# Minibinder substitutions against methionine–tRNA ligase

The target was methionine–tRNA ligase, the enzyme that attaches methionine to its tRNA. The sequence used may represent a single domain.

Target sequence: MANKEIIEISEFAKLDLRIGKIENAERIKGSKKLIKLDVDVGNEMRQMVAGIAEDYNPEDLIGELIPVLTNLKPVKLMGVESQGMILAVEVNGKPILLHPDREAPAGSRIR

Starting binder, a helical design of 88 residues: SEEEEYREEYRQDLKDGAEDARAYFEGGDEDGLLSFKNLFFVMTLLMPLEILVKLLREEMEEAFEGSEGGEPAEELLEKLVEIARANQ

The two are predicted to dock like this:
Amino acid sequence: MANKEIIEISEFAKLDLRIGKIENAERIKGSKKLIKLDVDVGNEMRQMVAGIAEDYNPEDLIGELIPVLTNLKPVKLMGVESQGMILAVEVNGKPILLHPDREAPAGSRIR
Amino acid sequence: SEEEEYREEYRQDLKDGAEDARAYFEGGDEDGLLSFKNLFFVMTLLMPLEILVKLLREEMEEAFEGSEGGEPAEELLEKLVEIARANQ
């Protein structure tokens, strides 16, 4: 039984996935679940909003490398614009962050 | 409960989305339609689909109370849900 539609590799090729480095993180005022991240994606800084606040403290995120999708249409959540998204594992409704198994420069392409 | 946590966290975003749908179906505001669709799909990334549908439907019922636009708005929601389920 298929959980999701099978896609062509050309659909995957549309995604601009990169390693980003978290340069700043702070809780969004009035939110229990959202953290605002400033993410270096190689050539620019991106602001992203992530639903990881219940499981991570912002100060522990600074300097971490994470997989990000950078070519997503911006969206506003709790009045804060998000210019992409981070990728994480979901276990029982809770996020677990992903990191490369060794160092990689911010902006490194994920394929 | 998990549902109540999602309701509290995203209440204003969901309410705004429902009002955007109302602006479209009652006022012809094309930007409202786009904003509603965008909110729906973004929210599928932030909470389980079944919870999203329940909470968004509640806000839509409040926004459209006493209004003829509620029925076509519900039809649109059902179509978006079908798309989202096909992608789960």

The target site consisted mostly of loops. It included a lysine-rich stretch from Gly30 to Leu34, a segment from Lys73 to Met78 containing a short strand, Met85 and the N-terminus. All structures and binding changes described here came from computer prediction, and none was measured experimentally.

## V42T and E82A

Once V42T and E82A were made, the binder was predicted to grip the target more tightly than the starting design. On helix 2, Thr42 kept valine's contacts with target Val75 and Leu77 while adding a hydroxyl. Position 82 on helix 4 had no lasting contact in either form. Binder Asn38 also gained a hydrogen bond to the backbone of target Pro74. Neither substitution could be credited alone, and both entered the working design.

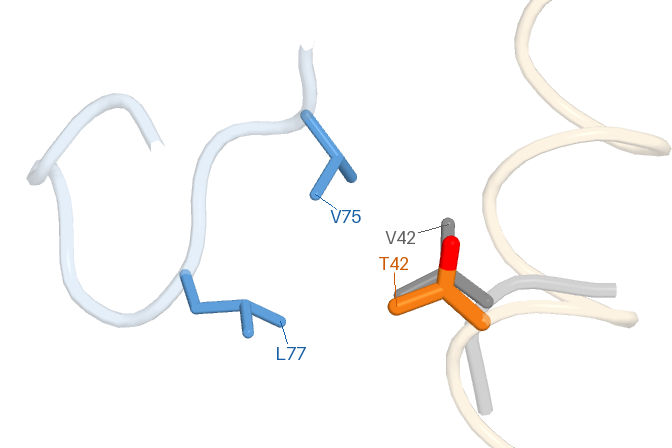
V42T beside target Val75 and Leu77, with the old side chain gray, the new one orange and target residues blue. In every panel, a dashed line is a polar contact in that particular model; the text goes by what most predictions agree on, which may be fewer bonds.

## N38W

According to the prediction, the N38W variant bound far worse than the working design. Binder Asn38 had hydrogen-bonded to the backbone of target Pro74, and with tryptophan the binder could not be placed reliably. The bulky ring probably could not substitute for a small amide so close to the target's main chain.

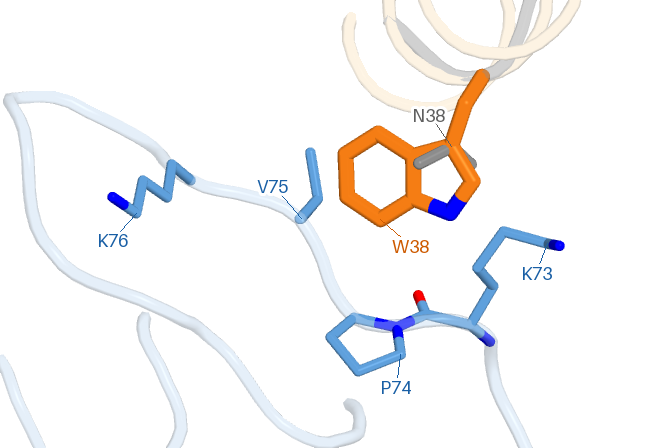
N38W laid onto the earlier design's pose, with target Lys73, Pro74, Val75 and Lys76.

## E9V

Predicted binding after E9V was much weaker. Glu9, on binder helix 1, had hydrogen-bonded to target Ser31 and the backbone of Lys32 and Lys33. Valine is too short and nonpolar to do this, which may explain why no dependable complex emerged.

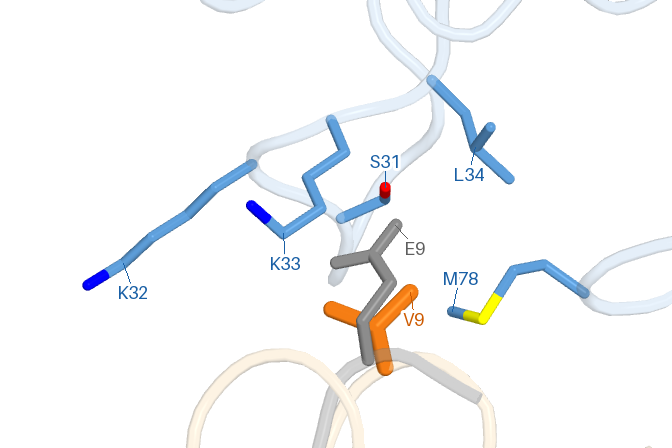
E9V with target Ser31, Lys32, Lys33, Leu34 and Met78.

## K37I and L45N

In short, the prediction for K37I with L45N was far worse. On helix 2, Lys37 had made no regular contact, whereas Leu45 had rested against target Met85. The variant's placement was uncertain. Losing that hydrophobic pairing was a plausible cause, although L45N was not tested alone.

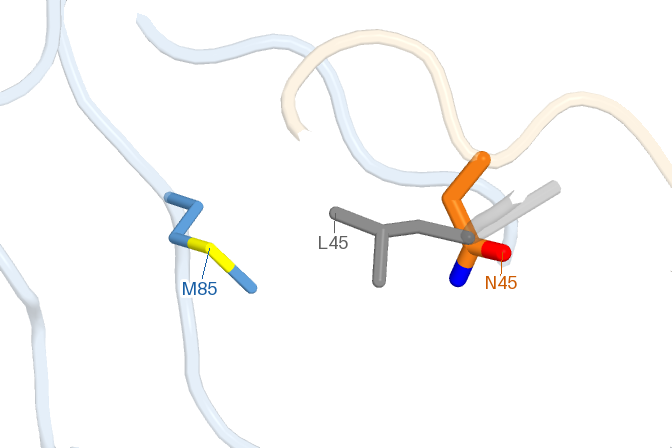
L45N superimposed on the earlier design's pose, with target Met85.

## E5Q and Q88N

With E5Q and Q88N, the binder was expected to hold the target more loosely. Binder Glu5 had formed a salt bridge with target Lys33 while lying near the like-charged Glu54, and neutral glutamine only grazed both. At the binder's C-terminus, Gln88 had shared a backbone hydrogen bond with target Ala2, whereas Asn88 merely brushed Met1 and Lys4. Either loss could have mattered.

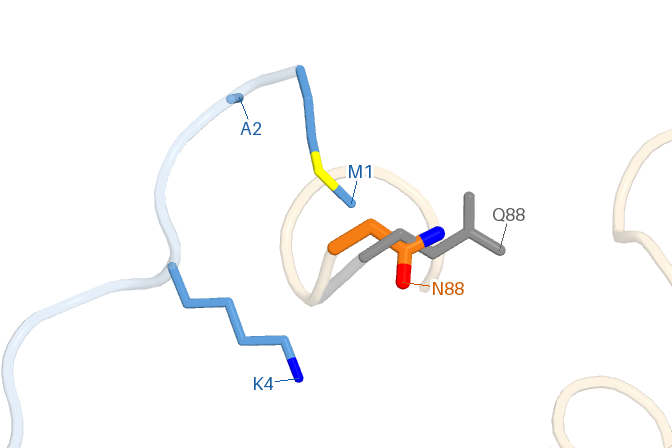
Q88N with target Met1, Ala2 and Lys4.

## E9F and N87F

The variant carrying E9F and N87F was predicted to bind far worse, and its position on the target was unresolved. Phenylalanine could not reproduce binder Glu9's hydrogen bonds to the target's Ser31 loop. Binder Asn87 had bonded to target Lys4 through its own backbone, so the effect of replacing that side chain was less clear.

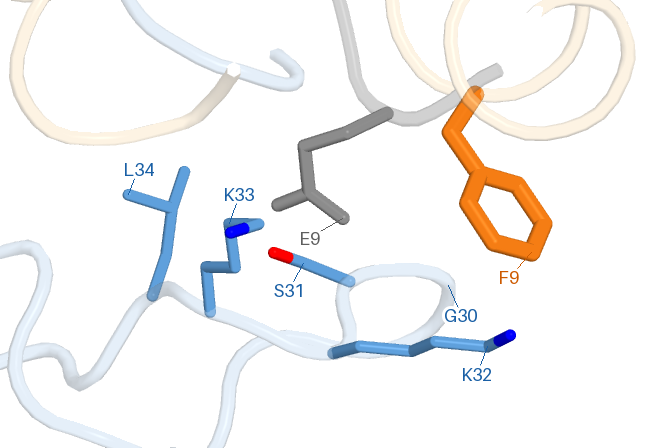
E9F with target Gly30 through Leu34.

## Y6F and A86F

Modelled binding after Y6F and A86F was weaker. Binder Phe6 lay against target Lys33, as tyrosine had. On helix 4, Ala86 had skimmed target Asn3 and Lys4, while Phe86 met target Glu5. The missing hydroxyl or a nonpolar ring beside an acid might have been unfavorable, but the contacts did not settle the cause.

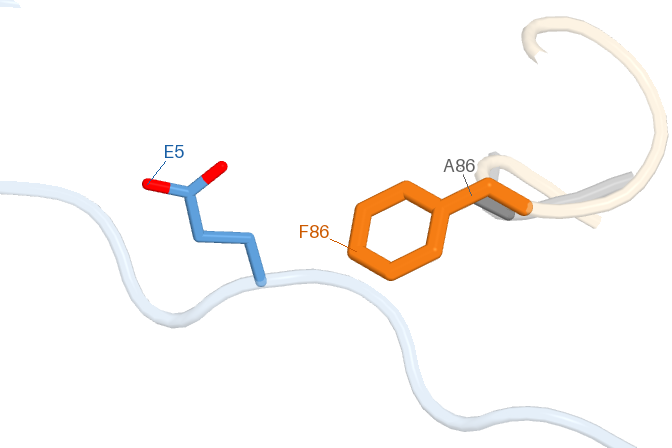
A86F with target Glu5.

## M43H and Q88S

In a word, the computed result for M43H with Q88S was worse. Binder position 43 stayed in marginal contact with target Leu77. Ser88 lost the backbone hydrogen bond to target Ala2, and binder Asn38 lost its bond to target Pro74. These losses offered a likely explanation without showing which substitution was responsible.

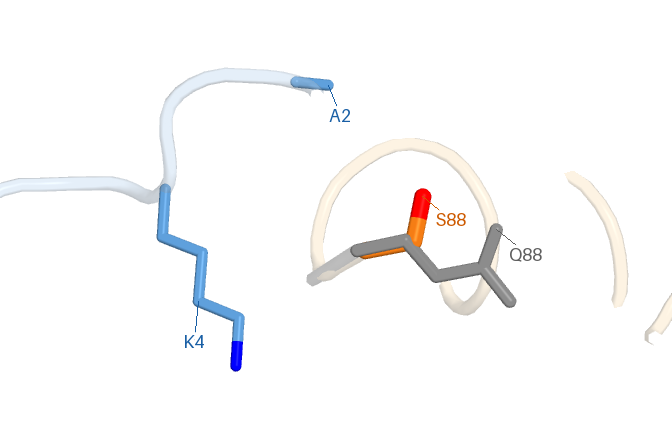
Q88S with target Ala2 and Lys4.

## Y10F

Once Y10F was made, the modelled grip tightened, and the substitution joined the working design. Both rings at this helix 1 position sat against target Leu34. The contact was unchanged, but removing a hydroxyl may have suited that hydrophobic neighbor.

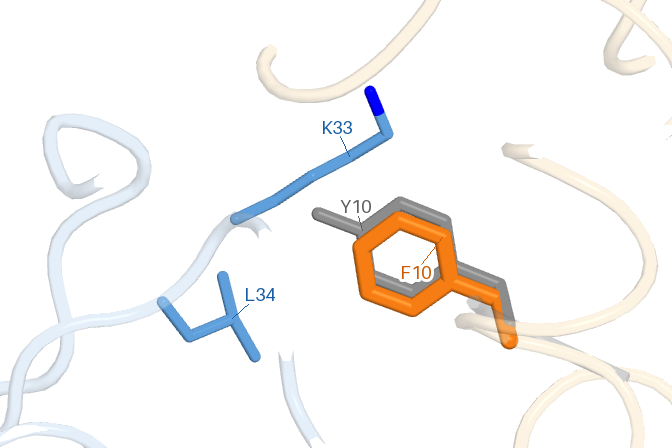
Y10F with target Lys33 and Leu34.

## N38M

The prediction had the N38M variant binding far worse. Methionine leaned on target Lys73 in place of the hydrogen bond to Pro74, and binder Glu5 lost its salt bridge. Binder Phe10, Leu34 and Leu46 gained contacts with target Lys33, Lys73 and Leu34, respectively. The extra packing apparently did not make up for the polar interactions.

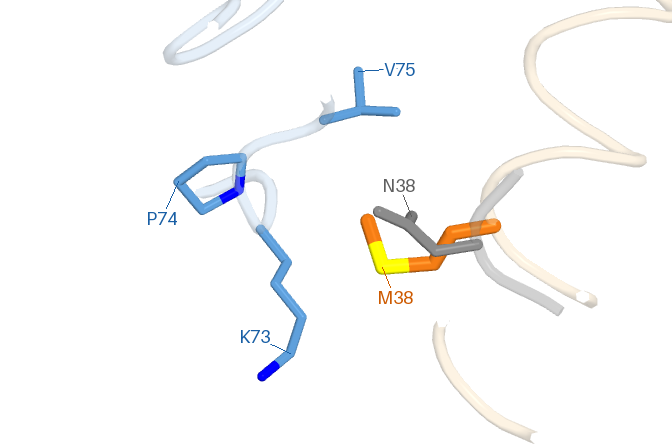
N38M with target Lys73, Pro74 and Val75.

## L34W and T42S

Binding after L34W and T42S was computed to be weaker. Binder Leu34 had lacked a regular partner, and tryptophan reached target Lys73. Ser42 retained target Val75 but lost Leu77. This suggested a packing role for threonine's methyl group, though the tryptophan could also have contributed.

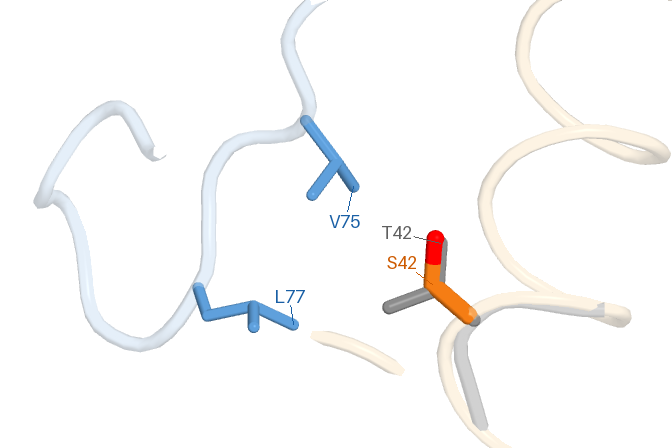
T42S with target Val75 and Leu77.

## M43W

Put briefly, M43W was predicted to be far worse. Binder Met43 had only lightly touched target Leu77, and tryptophan left the complex without a trustworthy arrangement. So slight a contact explained little, though the large ring might have crowded the interface or the binder's own helices.

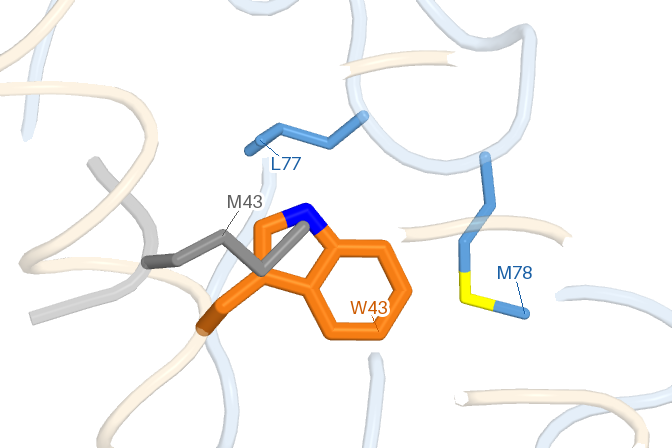
M43W with target Leu77 and Met78.

## E9Q

With E9Q, the binder was expected to grip far more loosely, and no reliable binding geometry was found. Glutamine preserves glutamate's size but removes its charge. The target's Ser31 hydroxyl and the backbone of Lys32 and Lys33 therefore seemed to favor a carboxylate, helped perhaps by the nearby positive side chains.

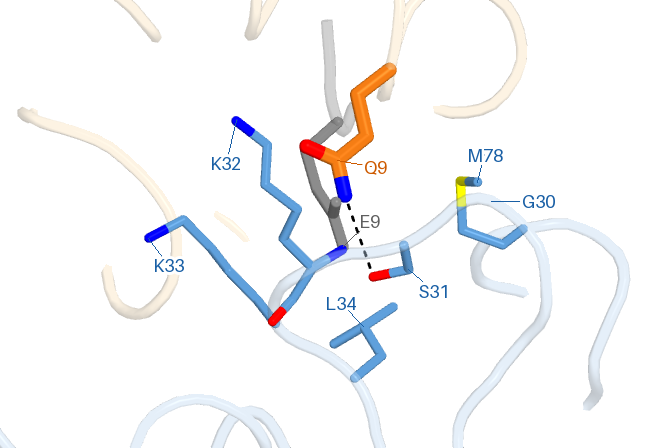
E9Q with target Gly30 through Leu34 and Met78.

## E19Q and E74L

According to the prediction, the E19Q and E74L variant bound better, and it became the working design. Neither position, on helices 1 and 4, held a target contact before or after, although binder Asn38 gained packing against target Lys73. Removing two negative charges may have acted indirectly, but the cause remained unclear.

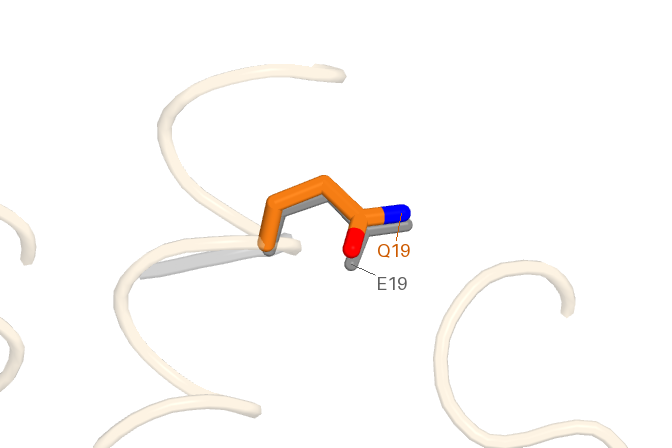
E19Q, with no target residue near enough to draw.

## E9Y and L46F

Predicted binding after E9Y and L46F was much weaker. Binder Tyr9 still touched target Ser31 and bonded to the Lys32 backbone, but lost the hydrogen bonds to Ser31 and Lys33. Binder Glu5's salt bridge also disappeared. Phe46 kept leucine's contact with target Leu77 and added Leu34, but any benefit was probably outweighed by the disruption at position 9.

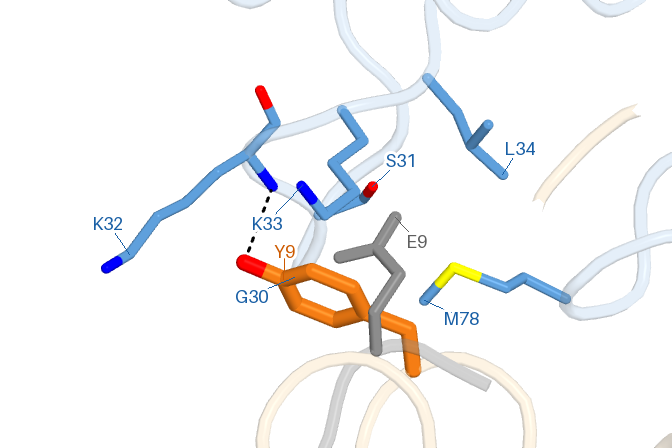
E9Y with target Gly30 through Leu34 and Met78.

## K54D and E65R

The one-word summary of the prediction for K54D with E65R was neutral. Binder position 54 on helix 3 and position 65 in a loop had no persistent target contact with either charge, consistent with this tolerance. The pair was not carried forward.

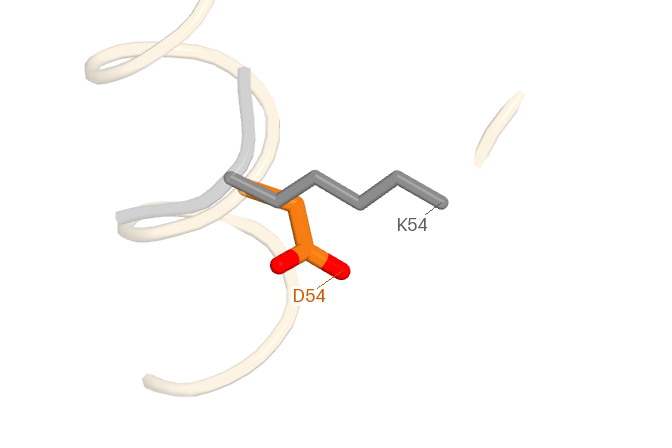
K54D, with no target residue within drawing range.

## E5F and L34R

Once E5F and L34R were made, the predicted grip loosened. Binder Phe5 lay against target Lys32 and Lys33 without the salt bridge, and binder Phe10 gained contact with Lys33. At binder position 34, arginine replaced a glancing contact with a positive charge near target Lys73. Both lost attraction and new repulsion were plausible causes.

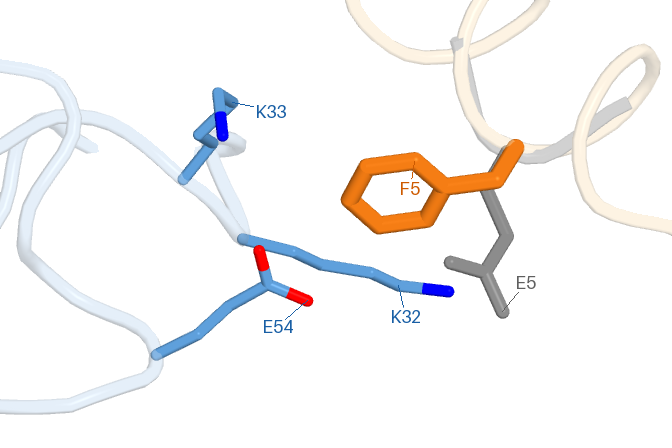
E5F with target Lys32, Lys33 and Glu54.

## E9N

The E9N variant was modelled as binding far worse. Asparagine kept hydrogen bonds to target Ser31 and the Lys32 backbone, but lost the Lys33 backbone bond and contact with Met78. A shorter, neutral side chain apparently satisfied only part of this loop.

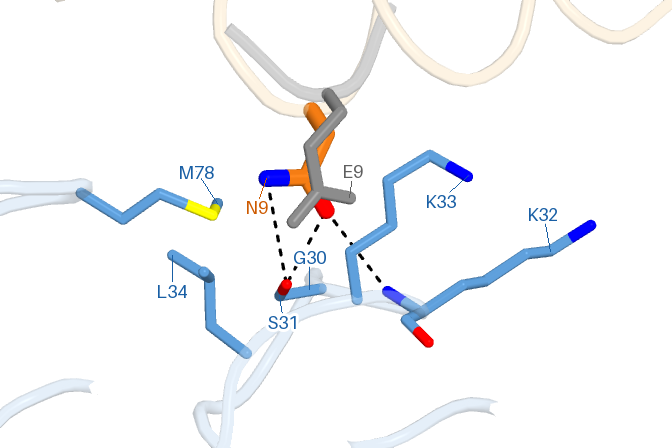
E9N with target Gly30 through Leu34 and Met78.

## The final design

The best design carried Y10F, E19Q, V42T, E74L and E82A. It was predicted to bind far better than the starting design, with a confidently modelled interface.

Final sequence: SEEEEYREEFRQDLKDGAQDARAYFEGGDEDGLLSFKNLFFTMTLLMPLEILVKLLREEMEEAFEGSEGGEPALELLEKLVAIARANQ

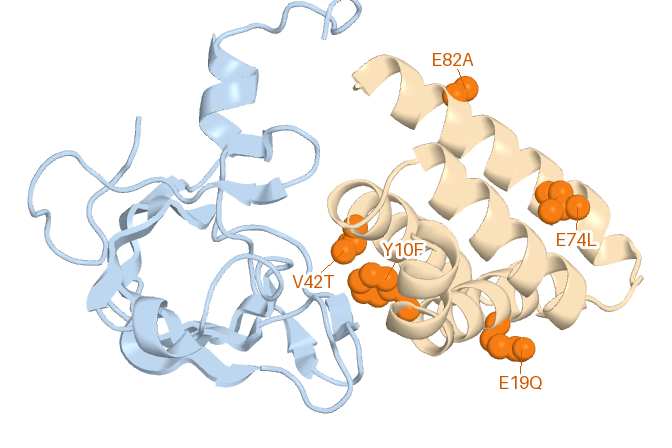
The final complex, with the target pale blue, the binder pale orange and side chains changed from the start as orange spheres.

## What the target wanted from a binder

The predictions most clearly favored glutamate at binder position 9, hydrogen-bonded to the target's Ser31–Lys33 loop. Every variant replacing it fared far worse, even with glutamine. They also favored Asn38 against the backbone of target Pro74 and, on evidence from paired substitutions, an acid at position 5 beside target Lys33.

Around these polar contacts, the preferred binder placed Phe10 on target Leu34, a compact, branched Thr42 on Val75 and Leu77, and hydrophobic Leu45 and Leu46 on Met85 and Leu77. Binder Tyr6, Asp13 and Asn87 completed the interface, although Asp13, bonded to the backbone of target Met78, was never varied.

The predictions argued against larger nonpolar residues at binder position 38, tryptophan at 43 and, less certainly, a polar residue at 45 or positive charge near target Lys73. Variants that traded hydrogen bonds or the salt bridge for extra packing consistently fared worse.